Shaping a helical minibinder against the toxin CcdB

The site on the Sphingomonas toxin CcdB considered here poses a mixed chemical problem. Its loops and strands display aromatic rings, prolines and leucines alongside acidic side chains and exposed backbone. A binder has to cover the greasy parts while giving any polar group it buries a substitute for the water it loses.

The target sequence is: MAQFDVYRVPSTGGLAVDVQSDLLNHLRTRLVIPLLEGTDSDWPMPRLAPKVEVDGKLFTLATPFMIGVPLAELGGVAGSLSGQGYEIMAAVDVLLTGI

The starting design, an 88-residue minibinder, is: SLDALEKAIEHLEASGGDPEKSREGERYFREFEKDIEAEENRKIKWLMTAQRGTLAFLIAARDPRVRARLVHQAKLAYEWLEYLIAKQ

Predicted starting complex, target first:
Amino acid sequence: MAQFDVYRVPSTGGLAVDVQSDLLNHLRTRLVIPLLEGTDSDWPMPRLAPKVEVDGKLFTLATPFMIGVPLAELGGVAGSLSGQGYEIMAAVDVLLTGI
Amino acid sequence: SLDALEKAIEHLEASGGDPEKSREGERYFREFEKDIEAEENRKIKWLMTAQRGTLAFLIAARDPRVRARLVHQAKLAYEWLEYLIAKQ
Repeated sequence: MAQFDVYRVPSTGGLAVDVQSDLLNHLRTRLVIPLLEGTDSDWPMPRLAPKVEVDGKLFTLATPFMIGVPLAELGGVAGSLSGQGYEIMAAVDVLLTGI
Repeated sequence: SLDALEKAIEHLEASGGDPEKSREGERYFREFEKDIEAEENRKIKWLMTAQRGTLAFLIAARDPRVRARLVHQAKLAYEWLEYLIAKQ
């Protein structure tokens, strides 16, 4: 369990990226952002909704839907987005500060 | 339909963190929960489910700065959901 791990979410069949600090790994919830597959998820605000790549496939980061989920609702790890960590946290900053 | 979600956001924003003023927003929140159960598009349902979590936290939040950020997030997510549904 590490920041920027990508989890399978069994209840939805989708993916979500963990954006929670590793300093908070003792909590029973993770702060995650859904990943939306395909071109029909193109939102026109690229800094808020950047494209990320998991296992060769492109996803849109659905930053406005950032939410804490119980660990029990997370499935297996499908990858990691640690290589795009700055871009992801910049999107979270847009959500939180508007800049 | 996102009518219940929109009204929940409006009323919860207007309540200002006062539990006595949140009843109408909470009523629309429960209607929105029924809309989630009825939603057949798994992608839309996933996003609505995340939105429910934001609203549940907004119902509980008392700090004005926390509430303002939750309202901002909820409104952005609402606009995105409306866009996605319109493209269906």

All structures and binding effects described here are computed predictions, not measurements. The binder meets CcdB with its third and fourth helices. Each trial alters the parent sequence, meaning the best design so far, and is judged against it. A change is carried forward only if it improves on that parent.

The first trial, K43Y/G53A, is inferior by the score. In the parent sequence, binder Lys43 on helix 3 rests against target Leu36, hydrogen bonds to the backbone of Glu37 and forms a salt bridge with Asp40, while binder Gly53 grazes target Ile67. The variant cannot be placed reliably. Lost charge pairing or crowding by the new methyl group could be responsible.

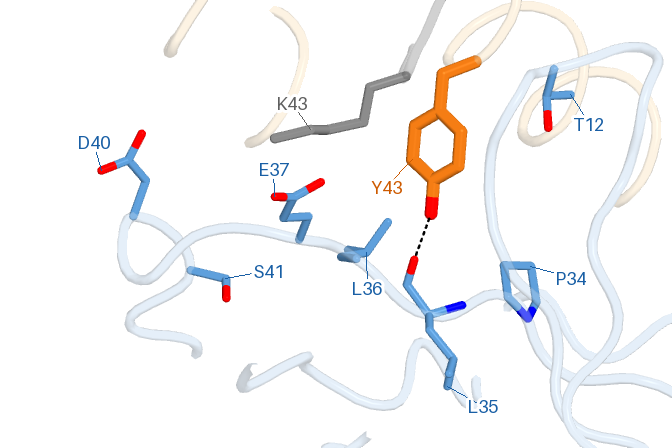
K43Y near target Leu36, Glu37 and Asp40, with the old side chain in gray, the new one in orange and target residues in blue. In every panel, a dashed line is a polar contact in that particular model; some don't hold up in repeat predictions, and the text doesn't count them.

Q73Y/W80I, on helix 4, is predicted to destabilize the complex. Binder Gln73 hydrogen bonds to the backbone of target Pro64 and Met66, and binder Trp80 spreads across a patch that includes target Leu36, Trp43, Pro64 and Phe65. No dependable pose emerges. Tyrosine probably cannot mimic the amide, and isoleucine offers less surface than an indole, but the two effects cannot be separated.

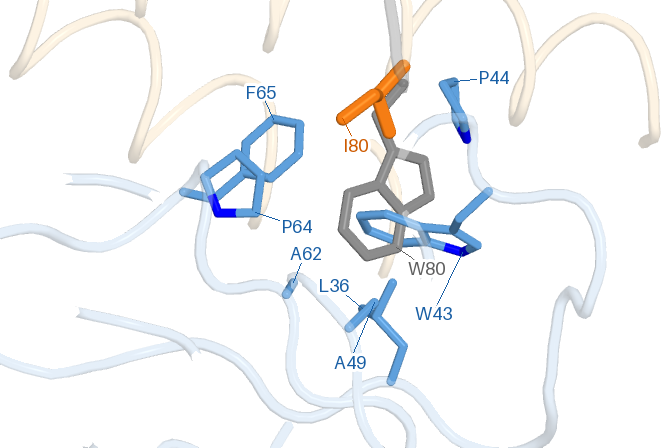
W80I among target Leu36, Trp43, Pro64 and Phe65.

L47I scores as inferior to the parent sequence. Binder Leu47, on helix 3, nestles against target Pro34, Leu36 and Phe65, and with isoleucine the binding geometry becomes uncertain. The two residues are equal in size and differ in where they branch, which suggests that this spot selects for shape as well as greasiness.

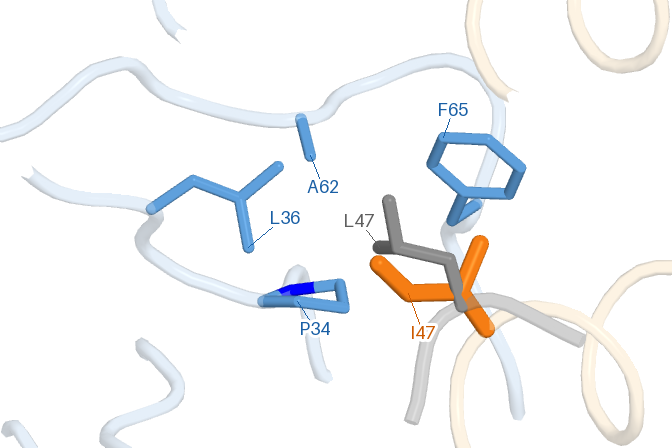
L47I beside target Pro34, Leu36 and Phe65.

With Q73S/L76K, the prediction is a less stable complex. Both original binder residues lean on target Pro64, and the variant finds no convincing position. Serine may be too short to reach the backbone that glutamine binds, and lysine would bring a charge up to a nonpolar ring.

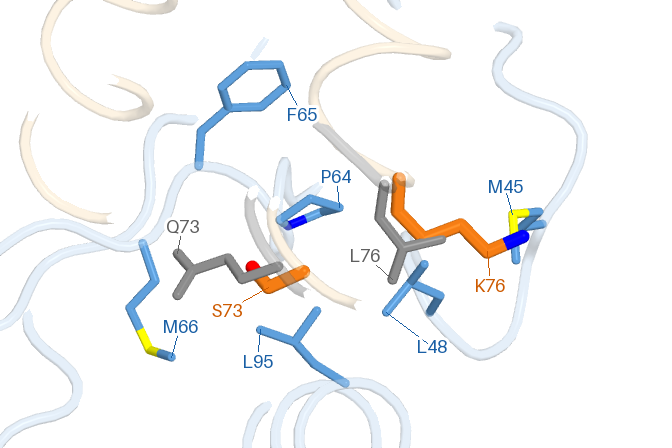
Q73S/L76K with target Pro64, Phe65, Met66 and Leu95.

F57E is predicted to stabilize the complex greatly. Binder Phe57, on helix 3, has no consistent contact with the target, and the glutamate only brushes target Ile67. Elsewhere, binder Trp80 gains a hydrogen bond to the backbone of target Ser41, and binder Lys87 meets target Asp40. The local contacts do not explain so large a gain, though a polar residue may suit this peripheral position better than an unused aromatic ring. F57E joins the parent sequence.

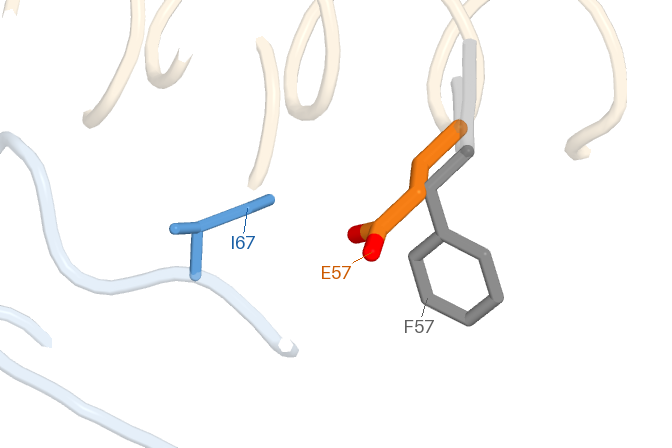
F57E next to target Ile67.

L76W is far inferior by the score. Binder Leu76 touches target Pro64, whereas the tryptophan also hydrogen bonds to that residue's backbone and reaches target Leu95. However, the whole binder shifts. Its Arg42 and Trp46 pick up contacts, but its Gln73 loses the hydrogen bond to target Pro64, its Ala50 leaves target Phe65, and its Arg42 leaves target Thr12. The bulky ring seems to win its own contacts at the expense of the overall fit.

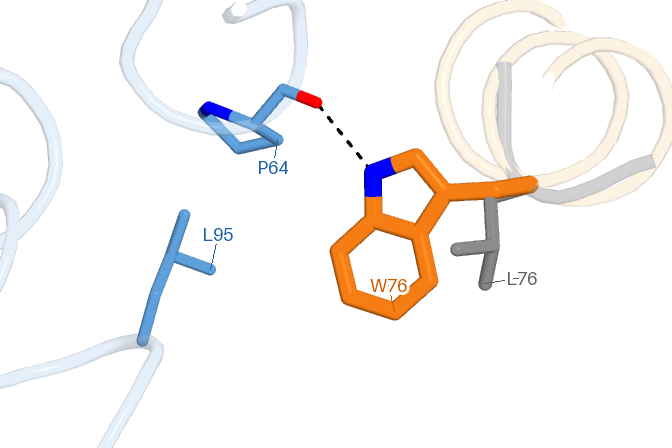
L76W near target Pro64 and Leu95, with the old binder laid onto the new pose.

The score rates Q73E as inferior. Glutamate keeps the contact with target Leu95 but loses the backbone hydrogen bonds to Pro64 and Met66, and binder Trp80 also loses its bond to target Ser41. Glutamate has nearly the shape of glutamine but cannot donate a hydrogen bond when charged, so the amide's donor group is probably what matters.

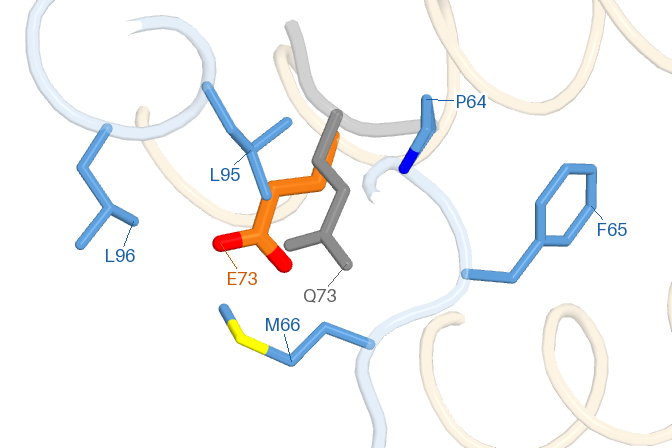
Q73E facing target Pro64, Met66 and Leu95.

A77E/E79F is predicted to destabilize the complex severely. On helix 4, binder Ala77 sits against target Pro64 and Phe65, and binder Glu79 lies along target Trp43. The variant has no trustworthy pose. Forcing a carboxylate into the alanine's nonpolar space is a plausible cause, although the phenylalanine may contribute.

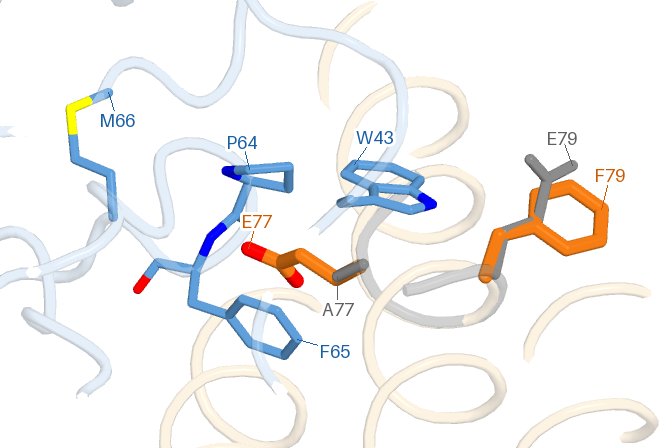
A77E/E79F near target Trp43, Pro64 and Phe65, with the variant laid onto the earlier design's pose.

K43Q is superior by the score. In the current parent sequence, binder Lys43 only skims target Glu37 and no longer shows its original salt bridge. Glutamine settles against target Leu36 and Glu37 and hydrogen bonds to the Glu37 backbone. That closer fit apparently outweighs the loss of the binder Trp80 bond to target Ser41 and the binder Lys87 contact with target Asp40. K43Q is kept alongside F57E.

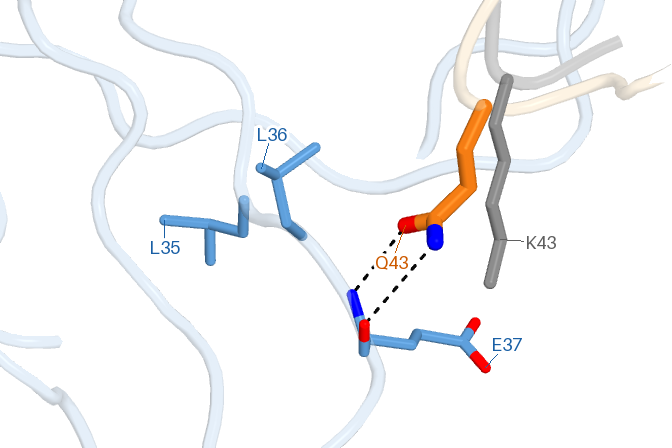
K43Q beside target Leu35, Leu36 and Glu37.

For L47A/Y83Q, the computed result is a much less stable complex. Alanine at binder position 47 still touches target Phe65 but falls short of Pro34 and Leu36. Binder Tyr83, on helix 4, bonds to the backbone of target Asp42 and lies against Trp43, while its replacement scarcely reaches target Pro44. Binder Gln73 and Trp80 lose some packing too. Both changes thin the interface, so they may share the cost.

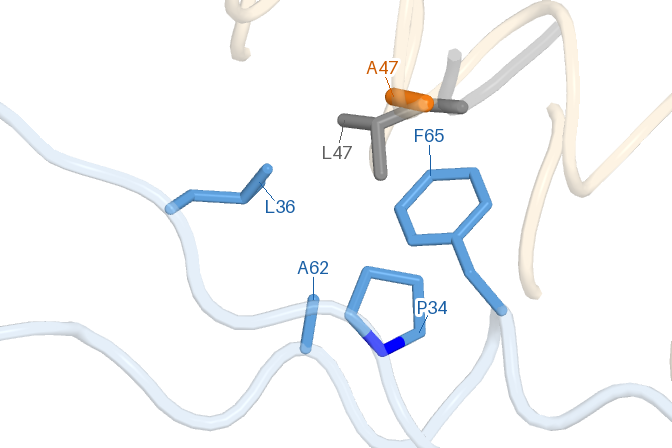
L47A with target Pro34, Leu36 and Phe65.

Q43G comes out inferior by the score. Glycine gives up the hydrogen bond to target Glu37 and retains only a faint contact with Leu36. New contacts elsewhere, with target Thr12, Pro44 and Phe65, do not compensate. Glycine's flexibility may also weaken helix 3.

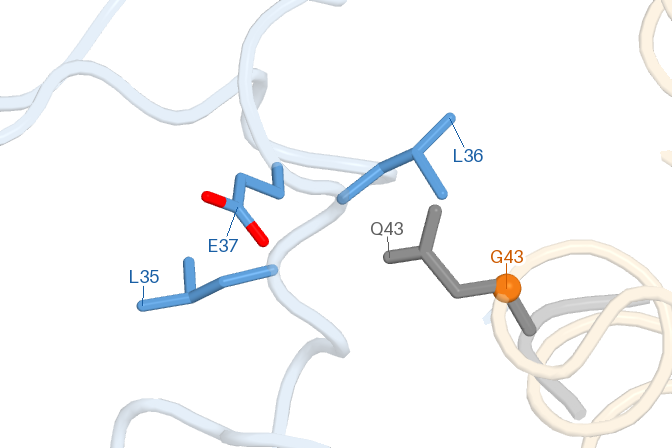
Q43G near target Leu35, Leu36 and Glu37.

R69A is expected to destabilize the complex. In this parent sequence, binder Arg69 on helix 4 makes only glancing contact with target Leu96, and alanine makes no lasting contact at all. So small a difference does not readily explain the result.

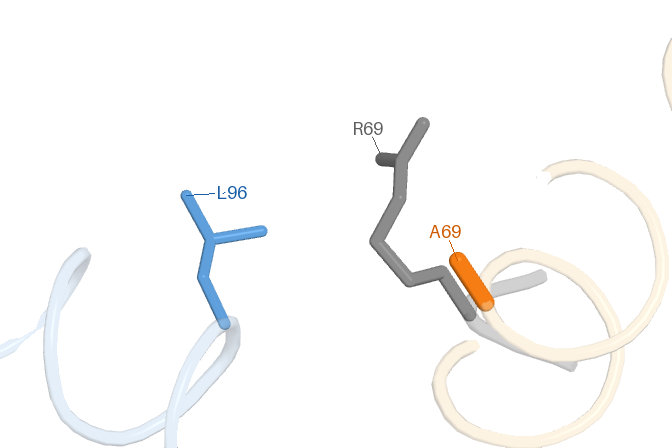
R69A next to target Leu96.

By the score, L81K is inferior. Binder Leu81, on helix 4, presses against target Phe65, whereas lysine hardly meets the ring. Although binder Gln51 gains a contact there, the aromatic surface seems better served by a branched hydrocarbon than by a flexible, charged chain.

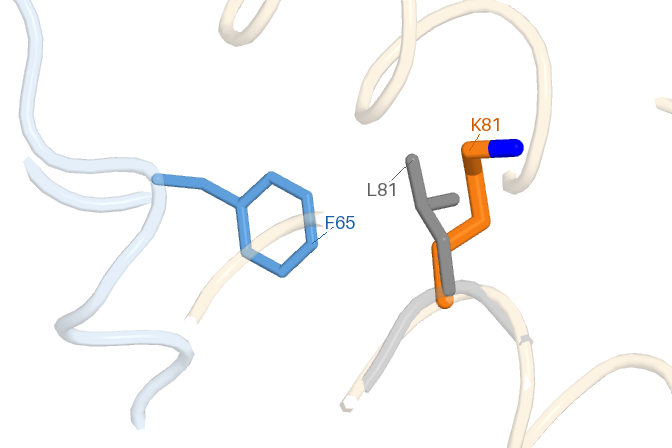
L81K beside target Phe65.

L47W/Y83F brings a large predicted destabilization. The variant cannot be positioned with confidence. Tryptophan may be too large for the space between target Pro34, Leu36 and Phe65, and phenylalanine lacks the hydroxyl with which binder Tyr83 presumably bonds to the backbone of target Asp42.

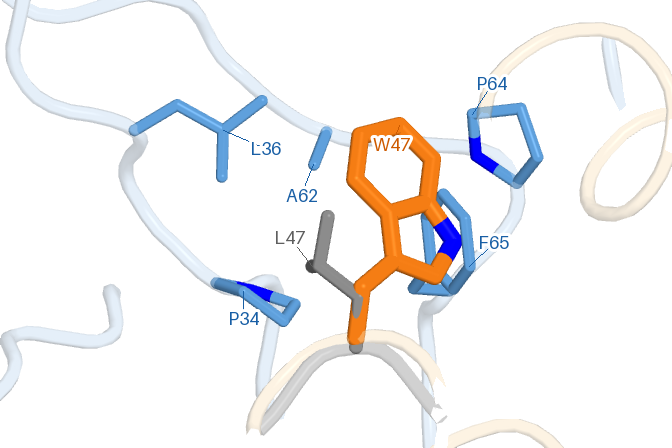
L47W among target Pro34, Leu36 and Phe65, with the variant laid onto the earlier design's pose.

W46Y/Y83R is predicted to stabilize the complex. On helix 3, binder Trp46 contacts target Val9, Thr12 and Pro34. Tyrosine gives up Val9 but adds target Gly14 and Leu15, including a hydrogen bond to the Leu15 backbone. At binder position 83, arginine preserves the backbone bond to target Asp42 and the contact with Trp43, and its packing moves from Asp42 to Pro44. The new hydrogen bond could help, as could a positive charge beside an acidic loop. Neither change is tested alone, and both enter the parent sequence.

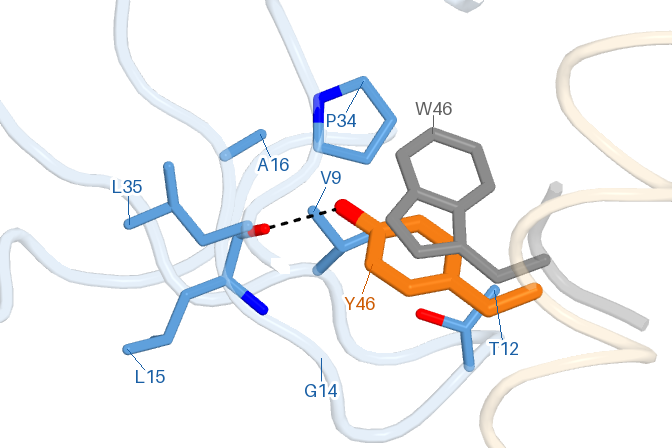
W46Y with target Val9, Thr12, Gly14, Leu15 and Pro34.

L47W on its own is far inferior by the score. The leucine's fit against target Pro34, Leu36 and Phe65 gives way to a complex with no well-defined arrangement. In this parent sequence the tryptophan alone is enough to do the damage, most likely by overfilling the space.

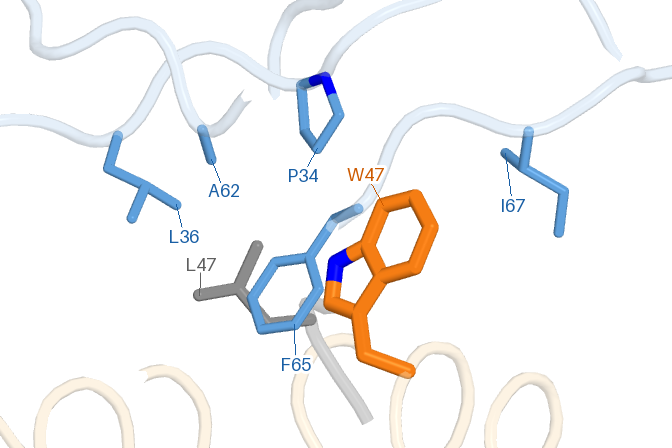
L47W near target Pro34, Leu36, Phe65 and Ile67.

Y46D/Q73N is modelled as strongly destabilizing. The original binder residues bond to the target backbone, Tyr46 at Leu15 and Gln73 at Pro64 and Met66, and the variant yields no reliable pose. Both replacements are shorter and may fail to span those gaps, and aspartate also trades a packing ring for a charge.

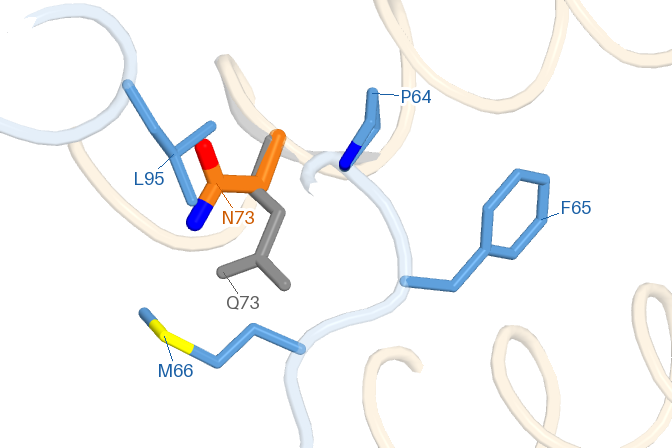
Q73N facing target Pro64, Met66 and Leu95, with the variant laid onto the earlier design's pose.

Q73M proves inferior by the score. Methionine lies against target Met66 and Leu95 but makes neither of glutamine's backbone hydrogen bonds. As with glutamate, a similar length appears insufficient without a donor group.

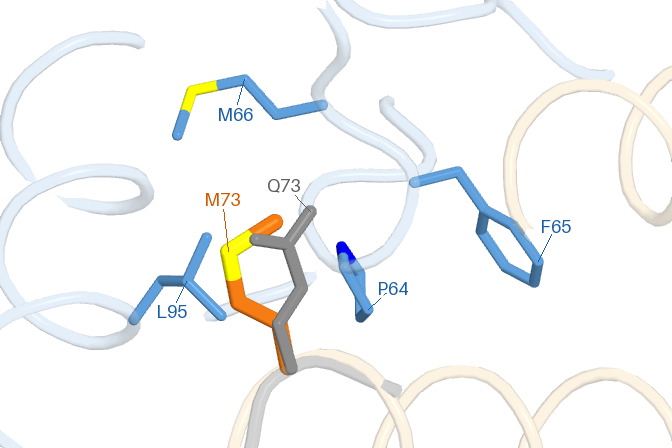
Q73M with target Pro64, Met66 and Leu95.

G53P is predicted to destabilize the complex sharply. Binder Gly53 has only marginal contact with target Ile67, yet the proline variant has no credible placement. Proline lacks the backbone NH that a helix relies on, so it probably distorts helix 3 and disturbs the interface residues along it.

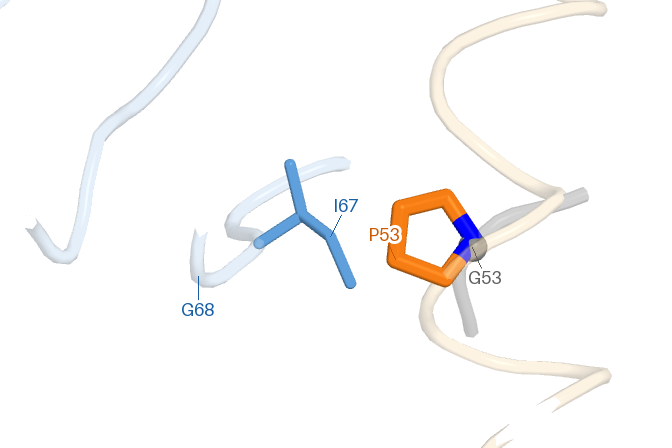
G53P beside target Ileu67 and Gly68.

The best design overall carries K43Q/W46Y/F57E/Y83R. It is far superior to the starting design by the score, and its interface is predicted with confidence.

Its sequence is: SLDALEKAIEHLEASGGDPEKSREGERYFREFEKDIEAEENRQIKYLMTAQRGTLAELIAARDPRVRARLVHQAKLAYEWLERLIAKQ

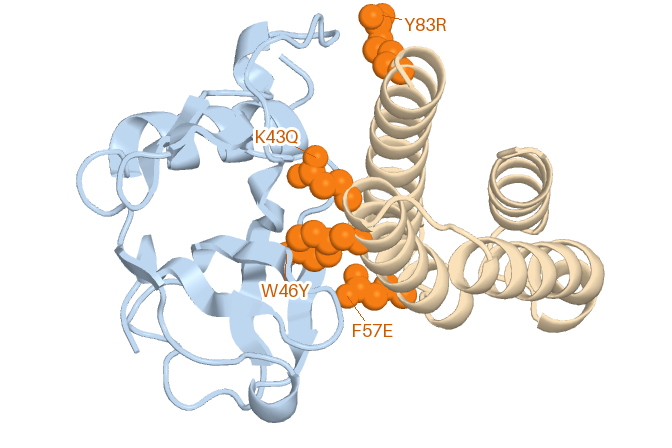
The whole final complex, with the target in pale blue, the binder in pale orange and the side chains of K43Q/W46Y/F57E/Y83R as orange spheres.

For this target, the predictions favor a closely fitted nonpolar center over target Pro34, Leu36, Trp43, Pro64 and Phe65. Binder Trp80 covers the broadest area, supported by leucines at 47, 76, 81 and 84 and small alanines at 50 and 77. Shape appears to count for more than bulk, since leucine is preferred to both isoleucine and tryptophan at 47, and to tryptophan at 76.

Around that center, the predictions favor side chains that hydrogen bond to the target's backbone. Binder Gln73 reaches target Pro64 and Met66, binder Gln43 reaches Glu37, and the jointly introduced binder Tyr46 and Arg83 reach Leu15 and Asp42. At the peripheral binder position 57, glutamate is much preferred to phenylalanine, and Arg69 is worth keeping despite its light contact. The things to avoid are charges against the Pro64 and Phe65 patch, oversized rings in place of the leucines at 47 and 76, loss of the glutamine at 73, and a new glycine or proline within helix 3.